The target was a DUF2190 family protein from Pseudomonadota, possibly a single domain of it.

Target sequence: MPQFNAEERQGRTAVFTLKADEKVYEGEIGTIDATGVAVAAKAAAGLKAFGRIEQIDGGSVTMKKGCFKYQNSATDGLTVADIGSDCYIEDSCTVCKTATGKSKAGTVFLIEDSAVWVKF

Starting binder, a 67-residue minibinder: QTMQQVQQEMQRLQQKHQQDQQAMQQEIQEAQQAGEGEAGVQRVRNRIRNSYEFRYQRILRKLRRLQ

Predicted complex (target, then binder):
Amino acid sequence: MPQFNAEERQGRTAVFTLKADEKVYEGEIGTIDATGVAVAAKAAAGLKAFGRIEQIDGGSVTMKKGCFKYQNSATDGLTVADIGSDCYIEDSCTVCKTATGKSKAGTVFLIEDSAVWVKF
Amino acid sequence: QTMQQVQQEMQRLQQKHQQDQQAMQQEIQEAQQAGEGEAGVQRVRNRIRNSYEFRYQRILRKLRRLQ
């Protein structure tokens, strides 16, 4: 009798159903809600960031894990002291330092100019 | 990937951007009705601009590979 045969996949991309009446754009932070459907990334608790939105095709959203550049919050900004720490979703293209009432975007990989490389 | 295919992608991007800009007024009204003020208006504009820039740069990278 064979042992359990754990199947492998490339762990970088996945396709999610877009929640009805949600609007997302290619390039934005890709998030899913507690039911596993894609929703707009926003300053709210309970979202799970997957990665960058790569493609939208009808009601399907392709998201990609990786390290991508997003805007640094103007009012709650990350600094070089935050490299390696978690960062949080402020809006669909912006990350910030303060966790309160927000969902984790990823970890800070680098700070470059007024932007943050976020590892998802 | 051919030059003609990339040129068609650029045309589709421009058409989609025009559609997004036409829809932007509705999104701005919704942000104002939600009490987000000028910050909410600017957020809507930035979302559309950022996505256009992302898609445009992706097309430019395809063009460079054709050289």

The target's site combined a loop spanning Lys23 to Glu26 with strand residues including Gly27, Glu28, Arg52 and Glu54, and a neighbouring stretch around Ser92. The binder approached it with two helices, mainly the second. All structures, and every gain, loss or tie below, were computed rather than measured.

## Round 1: R58K

In helix 2, binder Arg58 formed a salt bridge with target Glu26 and a hydrogen bond to the backbone of target Glu54. The R58K variant was predicted to keep the strength of the baseline, the best design so far, which stayed in place. Lysine only grazed Glu54, suggesting that arginine's bonds contributed little.

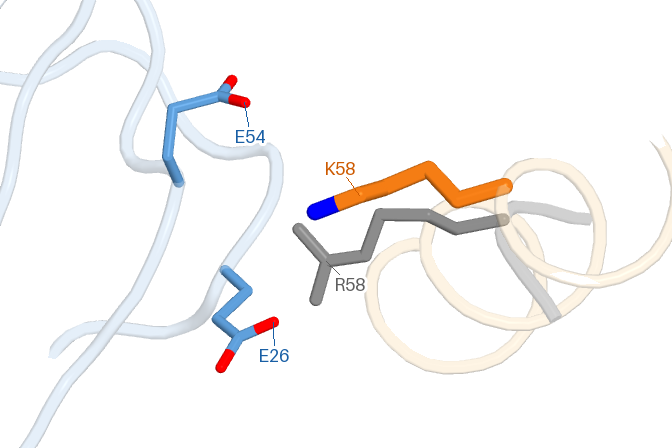
R58K beside target Glu26 and Glu54, with the old side chain gray, the new one orange and target residues blue. Here and below, any dashes link polar atoms that lie close in one sampled model; the description keeps to bonds found in a majority of the models.

## Round 2: E27F

Binder Glu27, in helix 1, hydrogen-bonded to target Tyr25. Owing to E27F, the modelled complex weakened sharply, and the substitution was dropped. No reliable binding arrangement emerged. A rigid ring may have fitted poorly beside the tyrosine, while offering no replacement for the hydrogen bond.

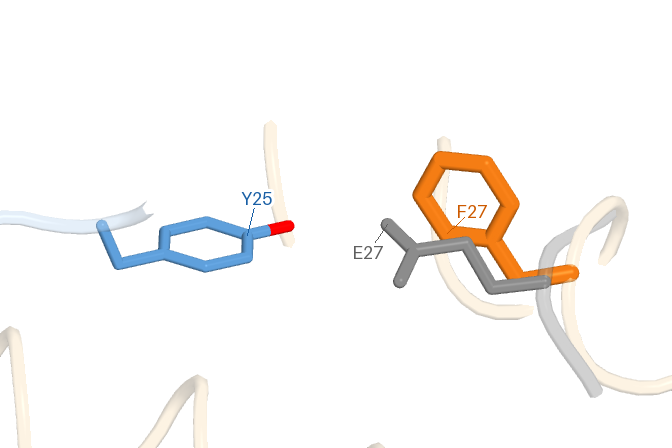
E27F laid onto the earlier design's pose, with target Tyr25.

## Round 3: A23D/E27M

Binder Ala23, also in helix 1, had no persistent target contact, while Glu27 bonded to target Tyr25. Predicted binding after A23D/E27M improved, and this became the baseline. Met27 rested against target Lys23 and Tyr25, and Asp23 lightly brushed both. Flexible methionine may have adapted where phenylalanine could not, and aspartate suited the nearby lysine's charge, but their contributions were not separated.

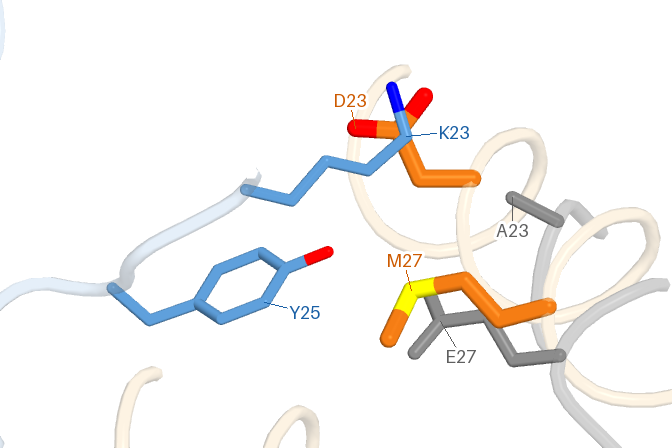
E27M and A23D with target Lys23 and Tyr25.

## Round 4: F54L/R55L

In helix 2, binder Phe54 lay against target Glu26, Gly27 and Arg52, and binder Arg55 contacted and ion-paired with Glu26. The F54L/R55L variant lost much of the baseline's computed strength and was discarded. Its placement was uncertain. Leucine might have covered the surface at Gly27 less well than a flat ring, or been a poor neighbour for charged Glu26.

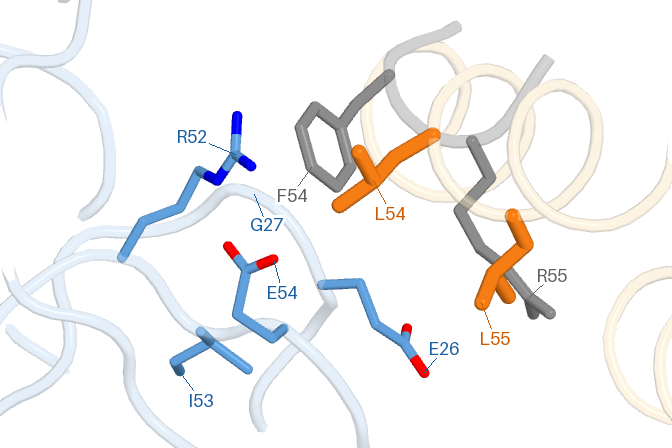
F54L and R55L with target Glu26, Gly27, Arg52, Ile53 and Glu54.

## Round 5: K16R/D20E/F54W

In helix 1, binder Lys16 skimmed target Tyr25 and Asp20 leaned on it; binder Phe54 covered the patch around target Gly27. Owing to K16R/D20E/F54W, the predicted complex became far weaker, leaving the baseline unchanged. The variant could not be placed with confidence. All three side chains grew, so crowding was plausible, though none could be singled out.

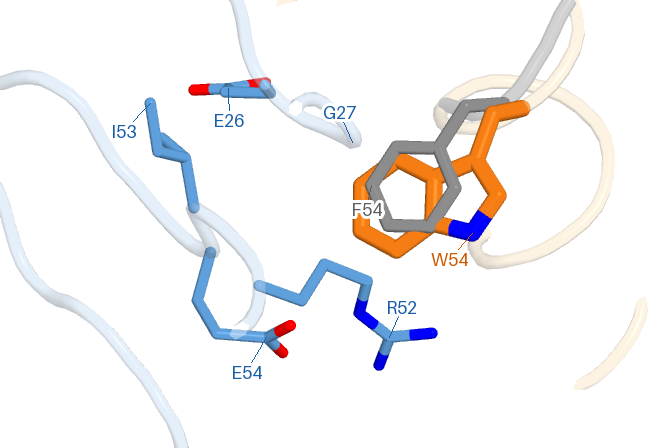
F54W with target Glu26, Gly27, Arg52, Ile53 and Glu54.

## Round 6: R58K

R58K was tried again on the newer baseline, where binder Arg58 still bonded to target Glu26 and the Glu54 backbone. Modelled binding remained comparable, and arginine was retained. Lys58 made only glancing contact with both glutamates, again implying that these bonds were dispensable.

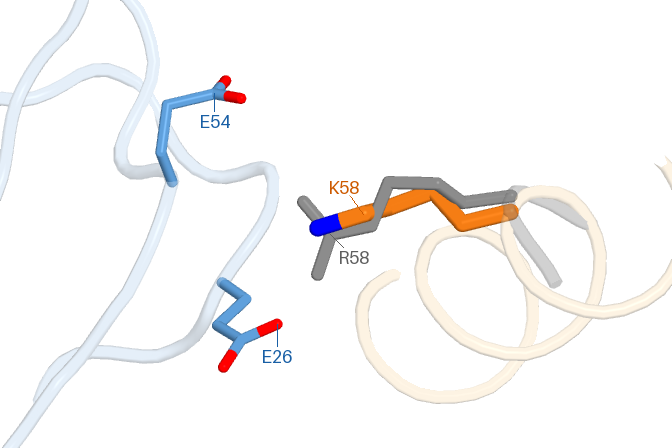
R58K with target Glu26 and Glu54.

## Round 7: K16F/D23E/F54H

Binder Lys16 lightly touched target Tyr25, Asp23 brushed target Lys23 and Tyr25, and Phe54 sat over target Gly27. The K16F/D23E/F54H variant was computed to lose a great deal of strength and was set aside. No dependable pose was found. The smaller, more polar histidine may have replaced phenylalanine poorly, although either helix 1 substitution could have contributed.

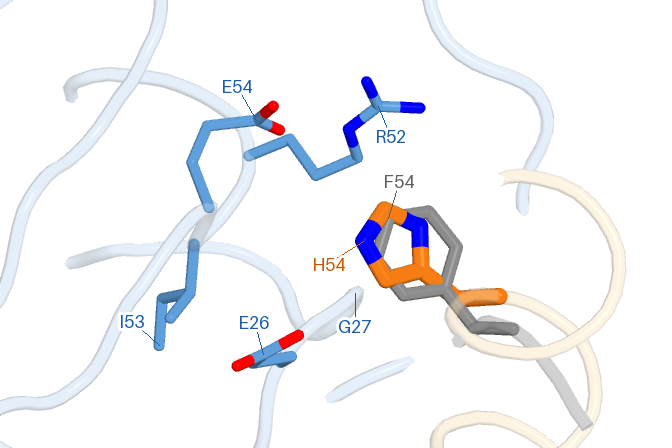
F54H with target Glu26, Gly27, Arg52, Ile53 and Glu54.

## Round 8: S51Q

Binder Ser51, in helix 2, nestled against target Tyr25 and hydrogen-bonded to the backbone of target Glu26. Owing to S51Q alone, the modelled complex weakened greatly, so serine stayed. The binding geometry became uncertain. A serine that reaches the target backbone implies a close approach, probably leaving too little room for glutamine.

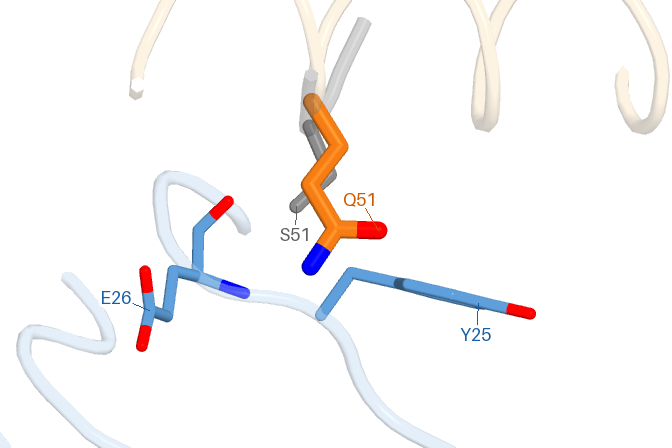
S51Q with target Tyr25 and Glu26.

## Round 9: D23N/R47M

Binder Asp23 lay at the edge of target Lys23 and Tyr25. Binder Arg47, in helix 2, bonded to the Lys23 backbone, lay along Tyr25 and formed a salt bridge with target Glu28. Predicted binding after D23N/R47M deteriorated severely, and the pair was dropped. No convincing pose remained. Methionine could supply neither arginine's charge nor its hydrogen bonds, a likely cause, though Asp23 lost its charge too.

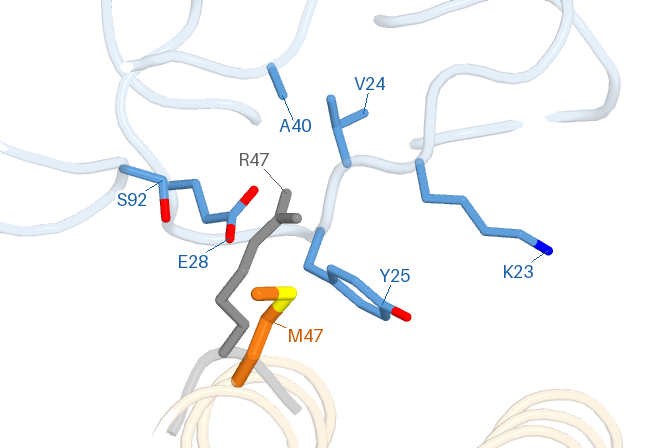
R47M with target Lys23, Val24, Tyr25, Glu28, Ala40 and Ser92.

## Round 10: R55Q

Binder Arg55 lay against target Glu26 and formed a salt bridge with it. The R55Q variant gained substantially in predicted strength and became the baseline. Gln55 kept the contact and hydrogen-bonded to Glu26. Binder Lys16 gained a salt bridge to that glutamate, while binder Asp20 came close to it despite their like charges. With Lys16 and Arg58 nearby, another positive charge may have been unnecessary, and a shorter polar side chain perhaps fitted more easily.

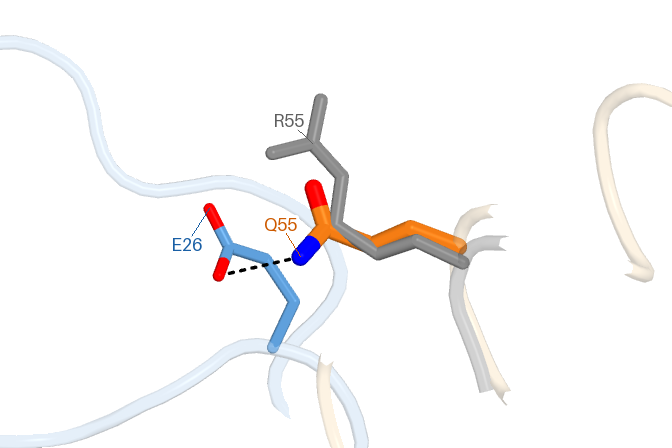
R55Q with target Glu26.

## Round 11: I48K/S51A

Binder Ile48, in helix 2, and Ser51 both pressed on target Tyr25, and the serine also hydrogen-bonded to target Glu26, including its backbone. Owing to I48K/S51A, the computed complex weakened drastically, and neither was kept. Its arrangement was unresolved. Placing a charge against the tyrosine ring, removing the serine hydroxyl, or both could have been responsible.

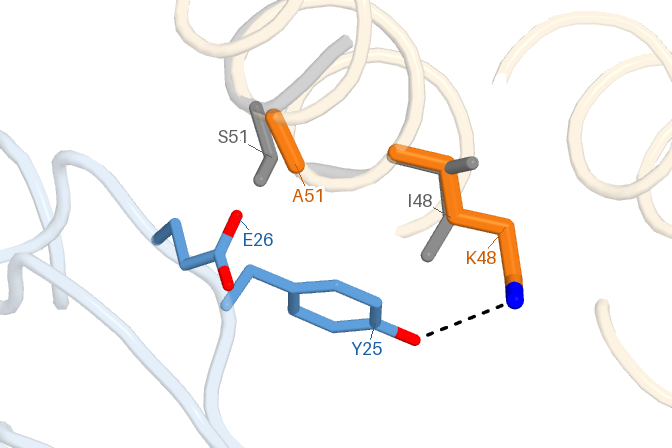
S51A and I48K with target Tyr25 and Glu26.

## Round 12: Q33A/V44A/N50V

Binder Gln33 in helix 1 and Val44 in helix 2 had no lasting target contacts, while Asn50 in helix 2 just reached target Gln71. Predicted binding after Q33A/V44A/N50V improved, and all three were carried forward.

Val50 settled against target Cys93, binder Asn46 gained a hydrogen bond to Gln71, and binder Arg58 replaced Lys16 in pairing with target Glu26. Binder Asp20 was no longer close to Glu26, and Ser51 lost its contact with target Tyr25. The new nonpolar contact may have helped, as may the helix-favoring alanines, though neither alanine engaged the target.

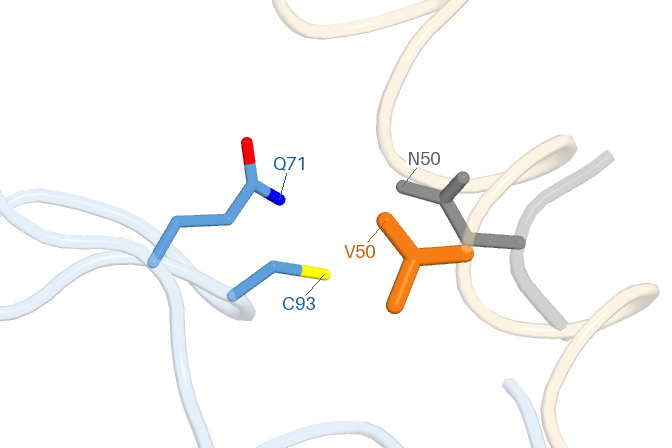
N50V with target Gln71 and Cys93.

## Round 13: R58E

Binder Arg58 bonded to target Glu26 and the Glu54 backbone. Under the charge reversal R58E, the interaction was predicted to keep about the same strength, and the baseline stood. Glu58 grazed target Arg52, while binder Lys16 resumed its salt bridge with Glu26. That exchange may have compensated, consistent with the earlier tolerance of lysine at position 58.

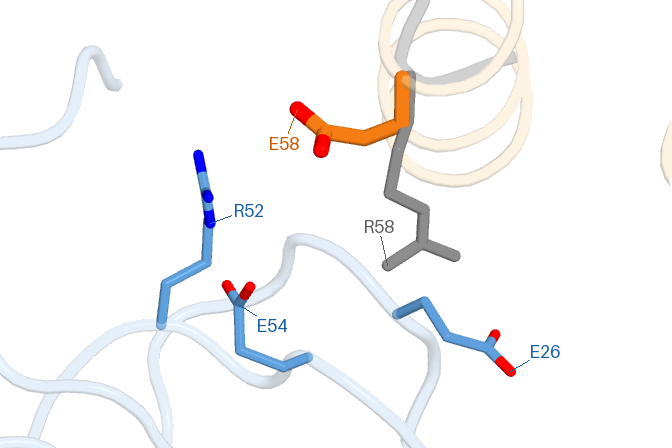
R58E with target Glu26, Arg52 and Glu54.

## Round 14: K16V

Binder Lys16 made only marginal contact with target Tyr25. With K16V, the modelled complex held about as well as before, and the substitution was not adopted. Val16 had no consistent target contact. Lysine was apparently expendable here, perhaps because binder Arg58 already paired with target Glu26.

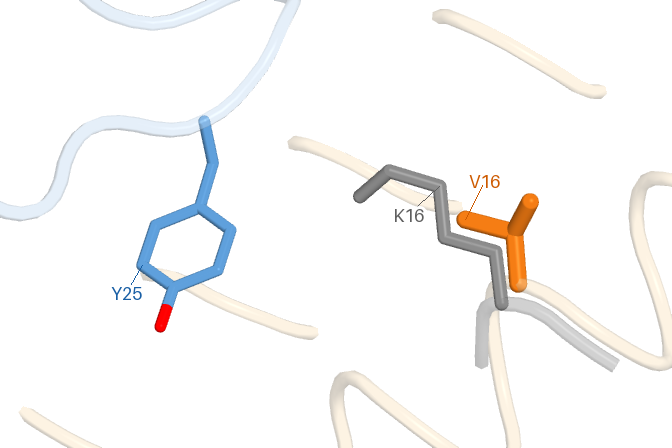
K16V with target Tyr25.

## Round 15: D23S/R47Y

By now binder Asp23 formed a salt bridge with target Lys23, and both contacted and hydrogen-bonded to target Tyr25. Binder Arg47 engaged the Lys23 backbone, Tyr25, Glu28 and Ser92 of the target. Computed binding after D23S/R47Y deteriorated steeply, so the baseline remained. No trustworthy pose emerged. Both charged partners had been removed, and either loss could have mattered.

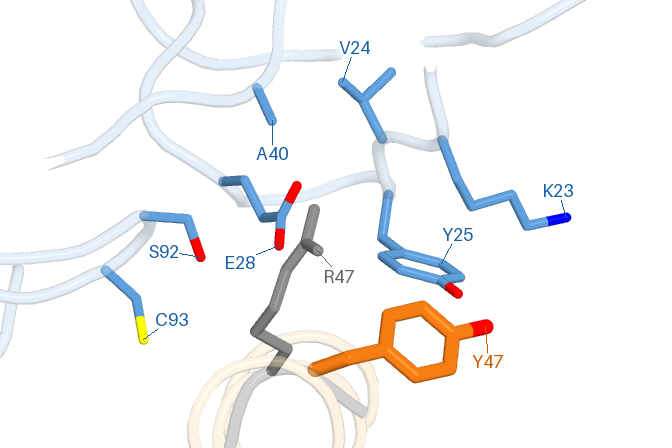
R47Y with target Lys23, Val24, Tyr25, Glu28, Ala40, Ser92 and Cys93.

## Round 16: D23Y/N46Q

Binder Asp23 held target Lys23 and Tyr25, and Asn46 in helix 2 hydrogen-bonded to target Gln71. The D23Y/N46Q variant lost considerable predicted strength and was not kept.

Gln46 preserved the Gln71 bond, but Tyr23 merely rested on Lys23, and binder Met27 lost Tyr25. Elsewhere, binder Ser51 regained Tyr25, and Lys16 and Gln55 bonded to target Glu26 as Arg58 let go. Disruption around position 23 seemed the likelier cause, although it was not isolated.

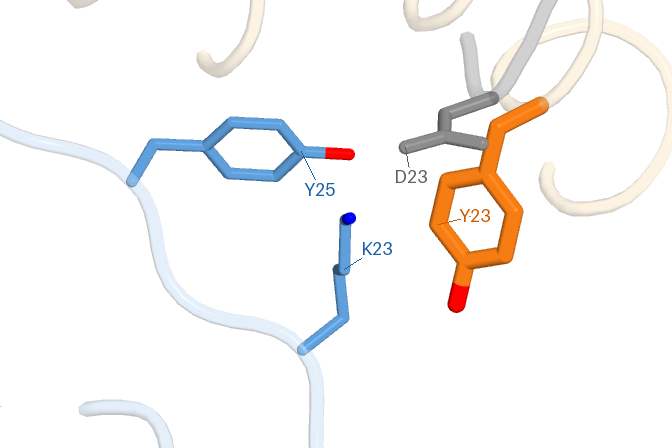
D23Y with target Lys23 and Tyr25.

## Round 17: N46Y/V50Y

Binder Asn46 bonded to target Gln71, and Val50 touched target Cys93. Owing to N46Y/V50Y, the modelled complex weakened, and the baseline was retained.

Tyr46 lay against Gln71 and Cys93 without the hydrogen bond. Tyr50 reached target Gly27, Tyr70 and Cys93 and bonded to the target's Lys69 backbone. Binder Ser51 regained target Tyr25, Lys16 replaced Arg58 at target Glu26, and Asp20 again neared that like charge. The added contacts did not explain the decline; the bulky rings may have shifted the binder unfavorably.

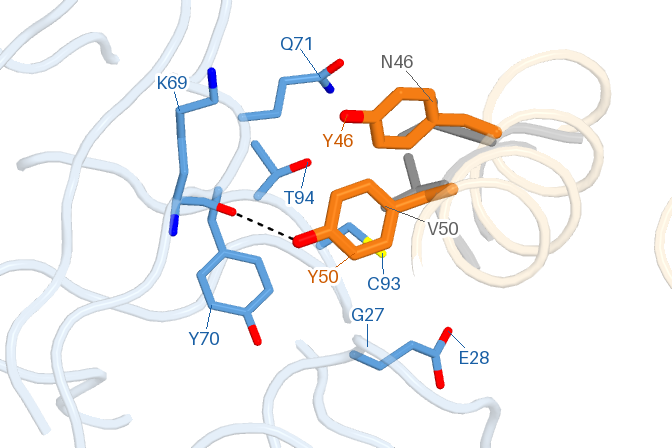
V50Y and N46Y with target Gly27, Glu28, Lys69, Tyr70, Gln71, Cys93 and Thr94.

## Round 18: R47E/R49V/F54D

In helix 2, Arg47 held its network around target Glu28, Arg49 skimmed target Gln71, and Phe54 covered target Glu26, Gly27 and Arg52. Predicted binding after R47E/R49V/F54D deteriorated sharply, and the variant was discarded. It had no well-defined pose. New carboxylates near Glu28 and Glu26 probably introduced repulsion while removing established contacts.

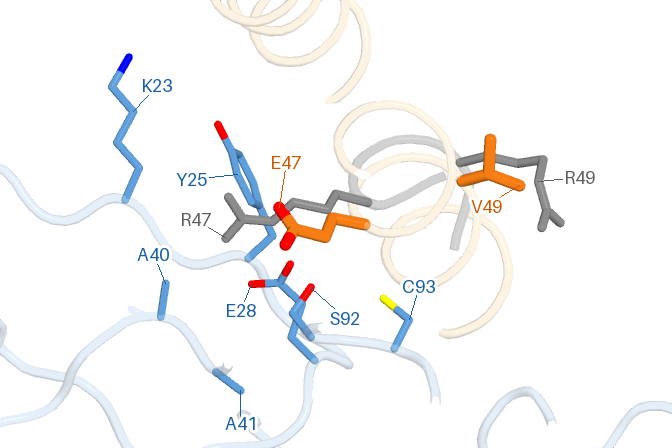
R47E and R49V laid onto the earlier design's pose, with target Lys23, Tyr25, Glu28, Ala40, Ala41, Ser92 and Cys93.

## The resulting design

The best design came from round 12 and carried A23D/E27M/Q33A/V44A/N50V/R55Q. It was predicted to bind far better than the start, with a confidently modelled interface.

Final sequence: QTMQQVQQEMQRLQQKHQQDQQDMQQMIQEAQAAGEGEAGVQRARNRIRVSYEFQYQRILRKLRRLQ

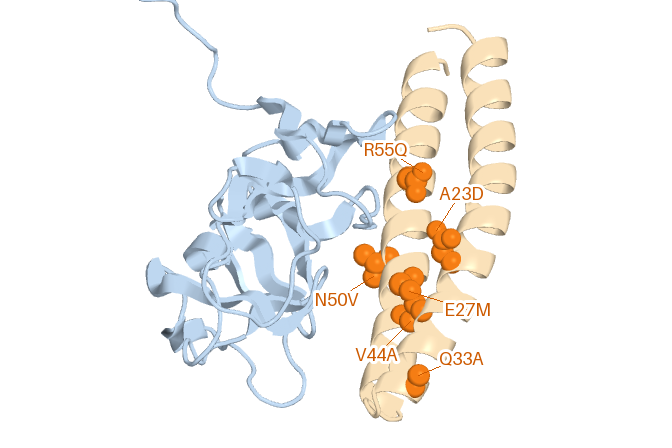
The whole final complex, with the target pale blue, the binder pale orange and side chains differing from the start as orange spheres.

The predictions favored surrounding target Tyr25 with binder Asp20, Asp23, Met27, Arg47 and Ile48. Asp23 also complemented target Lys23, and Arg47 reached target Glu28, Ser92 and the Lys23 backbone. Along helix 2, they favored a small hydroxyl at position 51 against the target's Glu26 backbone, phenylalanine at 54 over target Gly27, and neutral, polar glutamine at 55 beside Glu26. Compact Val50 and Asn46 suited target Cys93 and Gln71. Binder positions 16 and 58 tolerated the single substitutions tried.

The predictions argued against phenylalanine at binder position 27, glutamine at 51, and paired tyrosines at 46 and 50. Every variant replacing Arg47, Phe54 or Asp23 was also predicted to bind far more weakly, though always with other substitutions present. Overall, the models favored a close fit around the target's Tyr25 loop over added bulk or additional salt bridges to Glu26.